# A nanobody against a nuclear transport factor 2 family protein from Nocardia

The surface covered by the nanobody ran from the end of a helix, through the following loop, and onto a set of strands. It offered exposed backbone groups, a patch of hydrophobic side chains and scattered charges. All structures and binding outcomes described here were computed, and none was measured.

Target sequence: MTIAHPDSTAAELEVRDLLGRCALCADEGHAEEYRNFYSEDAVWETGDTRQAGIAELVAAAVERRRTGVSGPGSHTRHVITTLAVTIDGPKAQAVSYLQFYRNTHATPVLALIMRYSDELCRGDDGWKITHRRITPG

Starting nanobody: QVQLQESGGGLVQPGGSLRLSCAASGSSLEDLTIGWYRQVPGKERELVATINFNGLPVFADSARGRFTISRGNAKNTVYLQMNNLKPEDTAVYYCWSADVRRLFRQTWGQGTQVTVSS

Here is the predicted structure of the unmutated complex.
């Protein structure tokens, strides 16, 4: 049950904005900026791959940039679309579909649709993702 | 699943050249970011070069200017041309890929030894 919060609409907007800025960071930001979006003990997982803790998340983001899998200059784009957010006091859950495009410098190709299941928590520095699970869309 | 098979390693004198090949199966090259890491015993694997699923090549500093990477889509194979080889290039070279169609699942080949010695 969601405990009534005087500004639950404001919290929802903050979470939606965080998720959008996180996707922008994946495409345009430095890997170190992931600390702005993920908690220190955050878990990121997809299939049989799991990254635990912000240091691992940043290292993986660095590697994706170095290899050209994603990030600045890779000609790829993370486009967040369907998004539903549920606020429960200092915690939130979000489900979204994300379209991943390649070849964006020319004719973009939709390469993959992913489903994101996110858990978030509000701390002193605002909302952070504490768990992101990625499955096929 | 993607499977990767390397070939082309061997013994070469300093200043020589080798061409490594990585044949991929289970996915088309246009869905893969694919390339090469290398490993000296006792050290972590290090990136050498990749070519992403858009055809964009990326090189580590140690490889820039001496190595080129290309893909033959008809043969679903990526090539690493290594020129002006140095003893420091001695390592096991591993093909590596990330498959966009499978949530960027990573696959490693079994490795091929490159030895640069007089």
């Amino acid at each position: 049950m969601t405990i009534a919060h005087p500004d639950s609409t404001a919290a929802e907007l903050e979470v939606r904005d965080l998720l959008g800025r996180c996707a922008l960071c994946a495409d345009e930001g430095h890997a170190e900026e992931y600390r702005n979006f993920y908690s220190e003990d955050a878990v990121w997982e997809t299939g049989d791959t799991r990254q635990a803790g912000i240091a691992e998340l940043v290292a993986a983001a660095v590697e994706r940039r170095r290899t050209g899998v994603s990030g600045p200059g890779s000609h790829t784009r993370h486009v967040i679309t369907t998004l539903a957010v549920t606020i429960d006091g200092p915690k939130a859950q979000a489900v979204s579909y994300l379209q991943f495009y390649r070849n964006t410098h020319a004719t973009p190709v939709l390469a993959l649709i992913m489903r994101y299941s996110d858990e978030l928590c509000r701390g002193d520095d605002g909302w952070k993702i504490t768990h992101r699970r990625i499955t096929p869309g | 699943q993607v499977q990767l098979q390397e070939s082309g390693g061997g013994l070469v004198q300093p200043g020589g050249s080798l061409r490594l090949s990585c044949a991929a199966s289970g996915s088309s090259l246009e869905d893969l970011t694919i390339g090469w890491y290398r490993q000296v015993p006792g050290k972590e694997r290090e990136l050498v070069a990749t070519i992403n699923f858009n055809g964009l090549p990326v090189f580590a500093d140690s490889a820039r200017g001496r190595f080129t990477i290309s893909r033959g889509n008809a043969k679903n194979t990526v090539y690493l041309q290594m020129n002006n080889l140095k003893p420091e290039d001695t390592a096991v070279y591993y093909c590596w890929s990330a498959d966009v169609r499978r949530l960027f699942r990573q696959t490693w080949g079994q490795g091929t030894q490159v030895t640069v010695s007089s």

Residues were numbered sequentially along each chain, without an antibody numbering scheme. In the starting model, the binder's framework met the target helix at Glu63 and Arg66, CDR1 and CDR2 lay against target Thr67, the following loop and Arg102, and CDR3 covered target Phe100 and Met114. Each variant was compared with its parent, the best design up to that point.

## The hydrophobic side chains of CDR2 and CDR3

Given p.Phe53Ile, the first variant was expected to fall far short of the parent in binding. In CDR2, Phe53 had rested against target Thr76, Phe100 and Arg102, whereas the variant could not be placed reliably on the target. A flat ring can lie along an arginine and against another aromatic, which a shorter, branched isoleucine presumably could not reproduce.

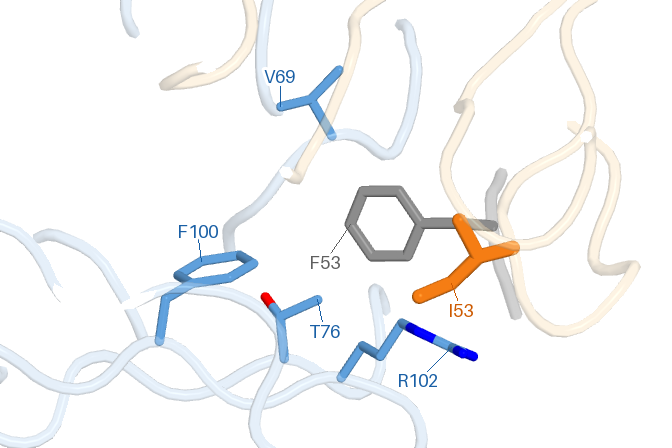
The p.Phe53Ile variant laid onto the parent's pose near target Thr76, Phe100 and Arg102, with the old side chain gray, the new one orange and target residues blue. Only one of the repeated predictions is pictured each time, with dashes for its possible hydrogen bonds; only those that persist from model to model count as bonds in the text.

The p.Leu103Phe mutant was predicted to bind less avidly than the parent. Leu103, in CDR3, had nestled against target Leu112, Met114, Thr135 and Pro136. Phenylalanine kept Leu112 and Met114 but exchanged the others for Trp44, Thr46 and Ile134. Binder Asp31 gained a salt bridge to target Arg102, while binder Thr33 lost target Thr67 and binder Phe104 lost target Met114. The larger ring seemed to find room at its neighbors' expense, and leucine was retained.

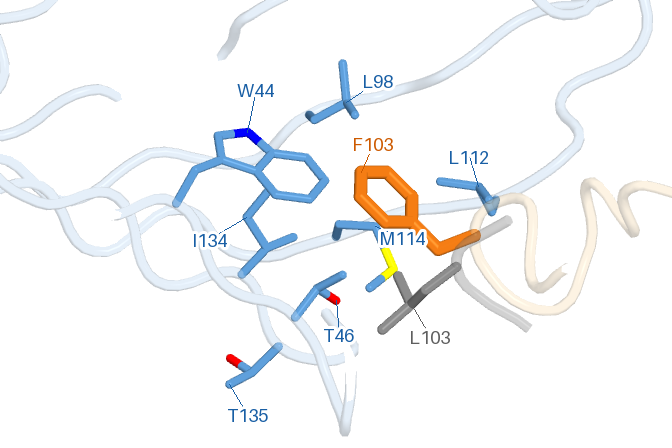
Mutation p.Leu103Phe among target Trp44, Thr46, Leu112, Met114 and Ile134.

The predicted effect of p.Phe53Ile/p.Trp96Gln/p.Phe104Met was much weaker binding. Besides Phe53, this removed the CDR3 rings of Trp96, which had covered target Thr67, and Phe104, which had met target Val69, Phe100 and Met114. No dependable complex emerged. Since p.Phe53Ile had done as much alone, the cost of the other mutations remained unknown.

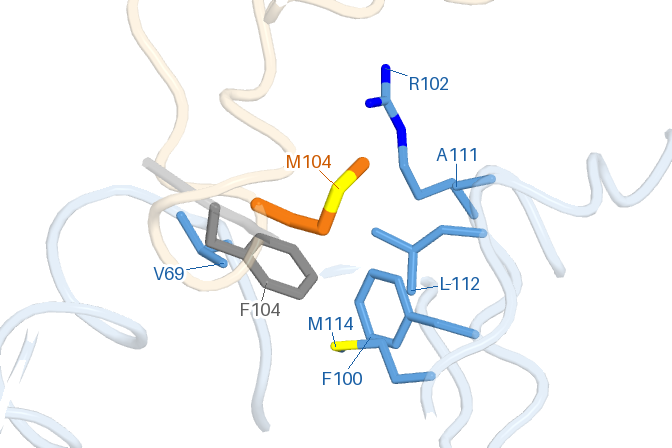
Mutation p.Phe104Met near target Val69, Phe100 and Met114.

## Around target Thr67, Ser74 and Arg102

The combination p.Glu30Ser/p.Asn52Arg/p.Leu56Gly was likely a severe setback. Glu30 in CDR1 had formed a salt bridge with target Arg102. In CDR2, Asn52 had hydrogen-bonded to the backbone of target Gly68 and Ser74, and Leu56 had leaned on that serine. The variant's binding mode was unresolved. A long arginine might have been awkward so near the target backbone, but no mutation could be singled out.

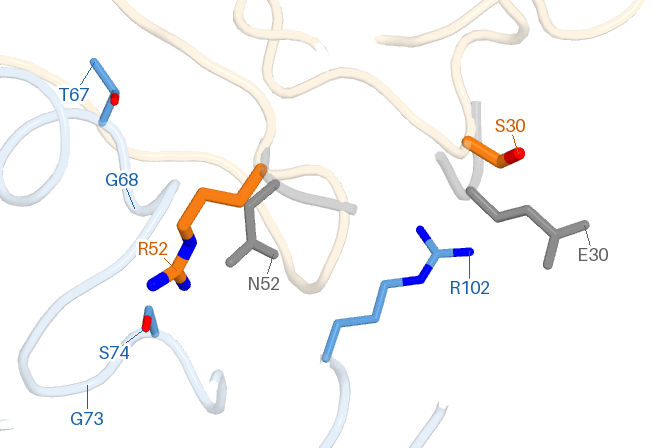
Mutations p.Asn52Arg and p.Glu30Ser with target Gly68, Ser74 and Arg102.

With p.Trp96Glu, the variant was expected to bind far less well than the parent, and no convincing pose was found. Replacing the broad indole over target Thr67 with a carboxylate probably sacrificed packing and put a charge in a sheltered spot.

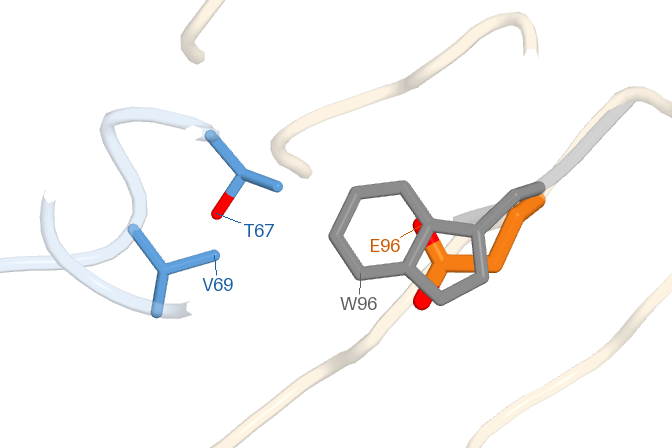
The p.Trp96Glu variant laid onto the parent's pose, beside target Thr67 and Val69.

The p.Phe53Tyr/p.Leu103Tyr/p.Phe104Ile mutant was predicted to bind much less avidly than the parent. All these positions had made nonpolar contacts, on or around target Phe100 and Met114, and the new complex could not be modelled with confidence. Buried hydroxyl groups or the loss of the ring at binder position 104 could each have contributed.

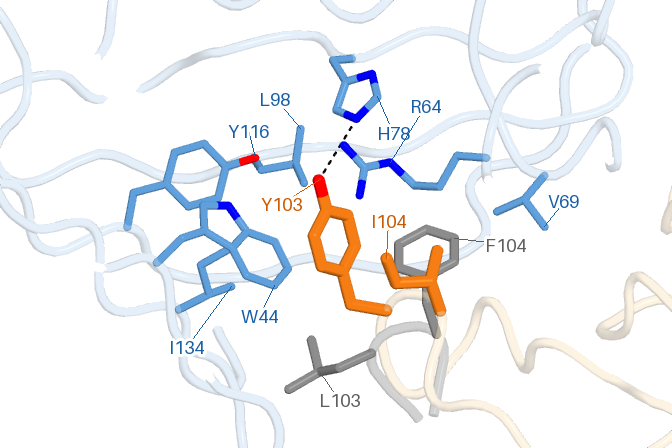
Mutations p.Leu103Tyr and p.Phe104Ile with target Trp44, Val69, Tyr116 and Ile134.

The expected effect of p.Glu30Leu was that binding became neither stronger nor weaker. The salt bridge to target Arg102 gave way to a glancing contact, and binder Asn52 stopped packing against target Gly68. The ion pair thus seemed to contribute little, as is common where water competes for both charges. The starting design remained the parent.

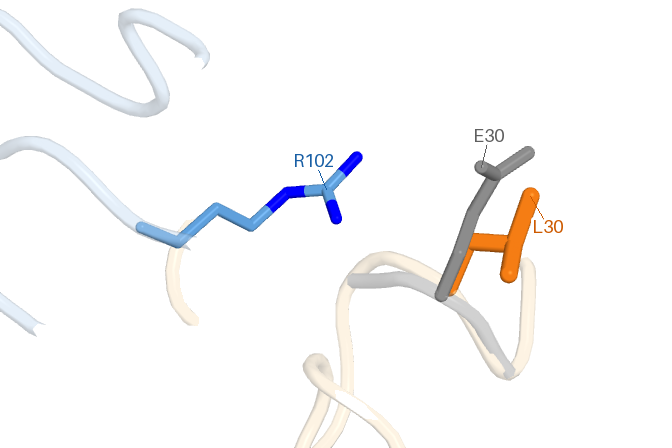
Mutation p.Glu30Leu beside target Arg102.

## The CDR3 edge at target Ala111 and Leu112

Mutation p.Arg101Lys was likely an improvement, and it was carried forward. Arg101 in CDR3 had only grazed target Leu112, and lysine brushed both Ala111 and Leu112 with the same positive charge. Such faint contacts did not explain the gain.

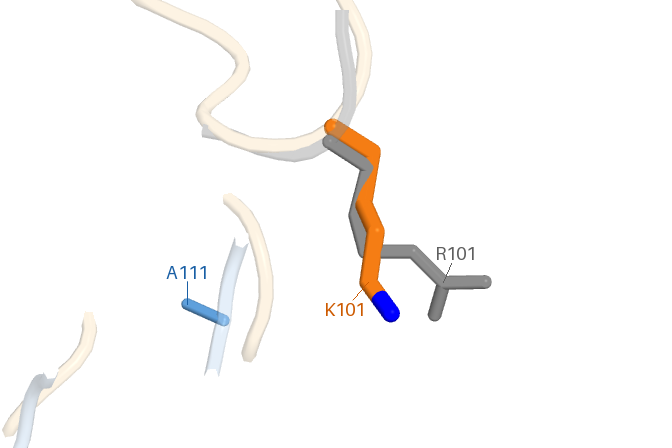
Mutation p.Arg101Lys beside target Ala111.

Given p.Lys101Tyr, the variant was expected to fall well behind its new parent in binding. Tyrosine settled against target Ala111, which lysine had merely skimmed, but binder Val100 lost its own contact there. Binder Asp31 gained a salt bridge to target Arg102 and binder Leu103 gained packing on target Leu112, evidently without compensating. The ring may have displaced a better-fitting neighbor.

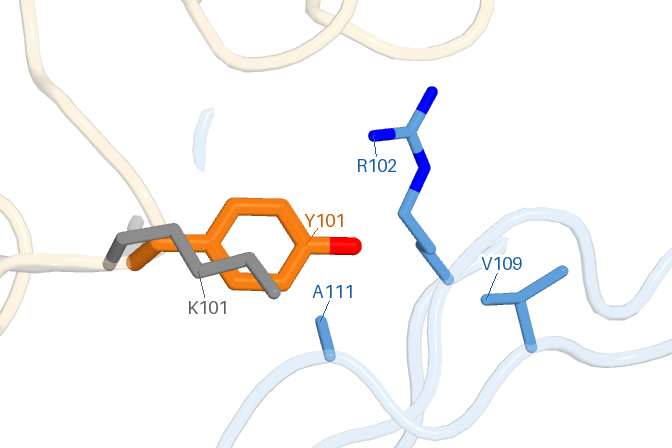
Mutation p.Lys101Tyr with target Arg102, Val109 and Ala111.

The p.Thr33Phe/p.Asn54Phe/p.Leu103Thr mutant was predicted to bind far less avidly than the parent and had no well-defined pose. Thr33 in CDR1 had touched target Thr67 and Val69, while Asn54 in CDR2 had hydrogen-bonded to the backbone of target Ser74, His75 and Asn103, which phenylalanine's side chain cannot do. Threonine also offered less nonpolar surface than binder Leu103 to target Met114, Thr135 and Pro136. Crowding and lost contacts were both plausible causes.

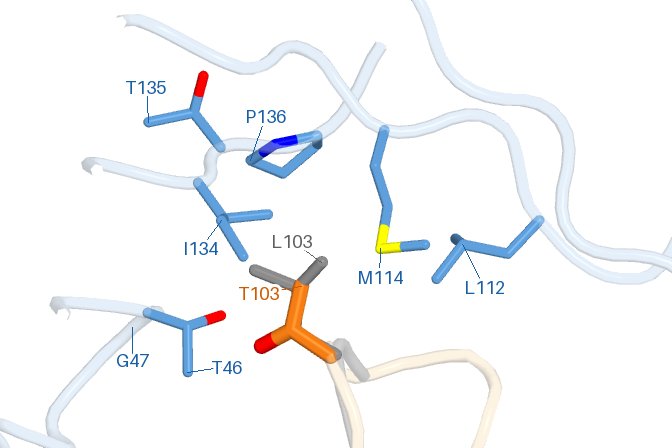
Mutation p.Leu103Thr, with the variant laid onto the parent's pose, near target Met114, Thr135 and Pro136.

The computed effect of p.Val58Ile/p.Val100Thr/p.Leu103Trp was a steep drop in binding, again without a trustworthy complex. Val58 in CDR2 had lain only lightly against target Arg66, Thr67 and Gly68. Threonine brought a hydroxyl to where binder Val100 had packed against target Phe100 and Ala111, and tryptophan added bulk beside target Met114. Either might have upset the hydrophobic patch, but the effects were not separated.

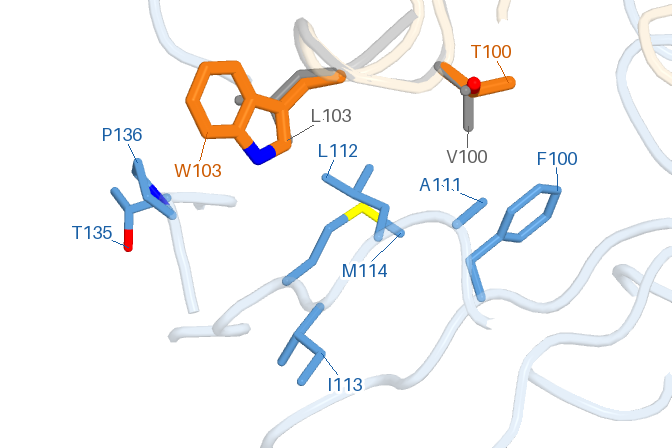
Mutations p.Leu103Trp and p.Val100Thr with target Phe100, Ala111, Met114 and Pro136.

## The rim of the target helix and loops

The combination p.Thr33Val/p.Asn54Asp/p.Lys101Glu was likely an improvement, and it became the parent. Val33 kept the contact with target Val69 but gave up Thr67. Asp54 formed a salt bridge with target Arg102 and kept the hydrogen bond to the Asn103 backbone, though not those to Ser74 and His75. Glu101 scarcely reached target Leu112. Elsewhere, binder Asn52 lost its backbone hydrogen bonds and binder Phe53 lost target Phe100. The new ion pair was an attractive explanation, but no variant tested it alone.

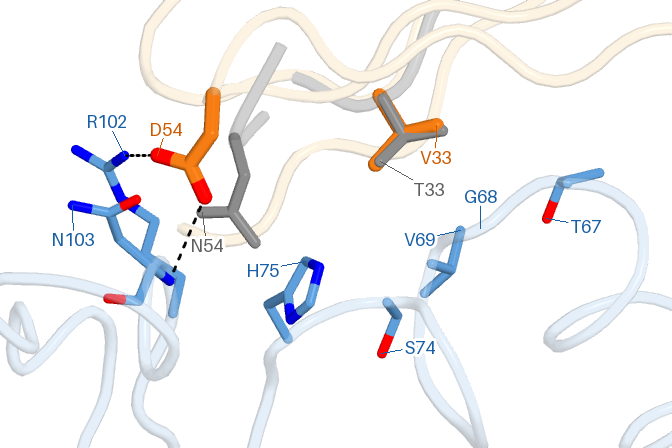
Mutations p.Asn54Asp and p.Thr33Val with target Val69, Arg102 and Asn103.

With p.Glu30Asp, the variant was expected to equal the parent in binding and was not kept. Glu30 was by then only marginally in touch with target Arg102, as was the shorter aspartate. Together with the leucine result, this suggested a tolerant position.

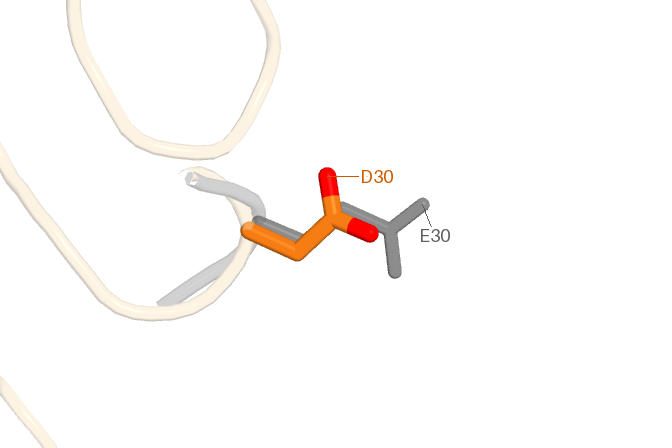
Mutation p.Glu30Asp, with no target residue close enough to be drawn.

The p.Ala98Phe mutant was predicted to bind much less avidly than the parent. Ala98 in CDR3 had hardly reached target Val69. Phenylalanine pressed against it, but binder Phe104 lost that valine and binder Leu103 lost target Met114. The added bulk appeared to pry CDR3 away from its established contacts, and alanine was retained.

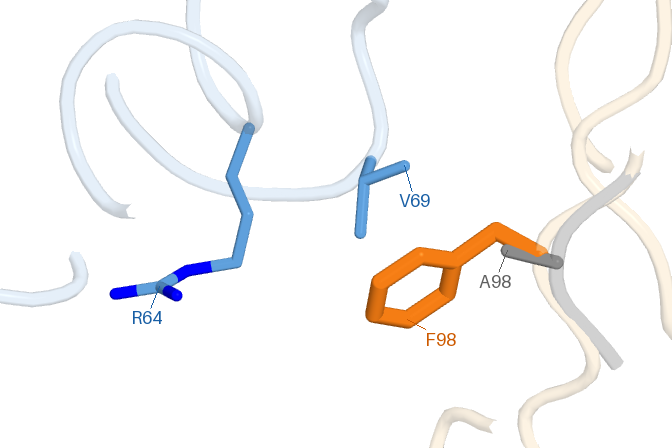
Mutation p.Ala98Phe near target Arg64 and Val69.

The predicted effect of p.Val58Asn was stronger binding, and the mutation was kept. Where valine had skirted target Arg66 and Thr67, asparagine packed against Thr67, although binder Phe53 lost target Thr76. An amide may have suited this polar helix end better, but no new hydrogen bond appeared.

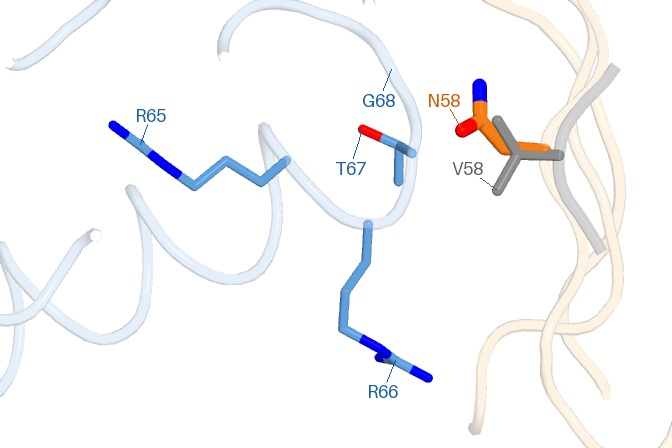
Mutation p.Val58Asn beside target Arg66, Thr67 and Gly68.

## The interface as a whole

The best design carried p.Thr33Val/p.Asn54Asp/p.Val58Asn/p.Arg101Glu. It was predicted to bind far better than the starting nanobody, through a confidently modelled interface.

Final nanobody: QVQLQESGGGLVQPGGSLRLSCAASGSSLEDLVIGWYRQVPGKERELVATINFDGLPNFADSARGRFTISRGNAKNTVYLQMNNLKPEDTAVYYCWSADVERLFRQTWGQGTQVTVSS

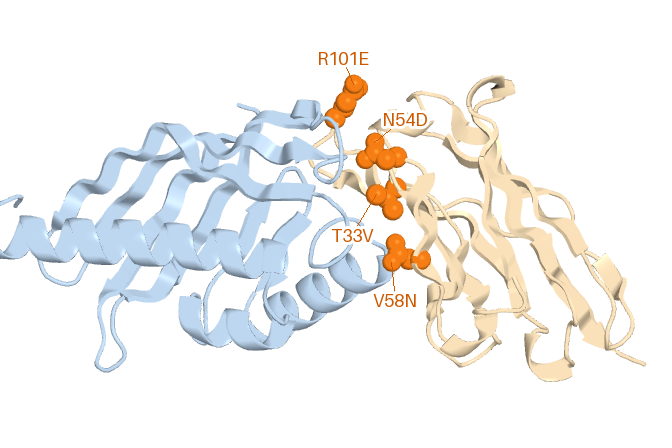
The final complex, with the target pale blue, the binder pale orange and side chains that differ from the start as orange spheres.

The predictions favored keeping aromatic rings at binder Phe53, against target Arg102, and Trp96, against target Thr67. The hydrophobic patch around target Phe100 and Met114 was served by binder Val100, Leu103 and Phe104. Leucine was preferred to phenylalanine at 103, while positions 100 and 104 were never varied alone.

At the rim, the predictions favored Asn58 against target Thr67 and, as a set, Val33 by target Val69, Asp54 paired with target Arg102, and Glu101. Binder position 30 accepted either an acid or leucine. Binder Tyr37, Thr50 and Arg105 made polar contacts with target Glu63, the Thr67 backbone and Asp48, respectively, but went untested. The changes to avoid were isoleucine at binder position 53, an acid at 96, and aromatic bulk at 98, 101 or 103, where each ring modelled on its own gained contacts while a neighbor lost them.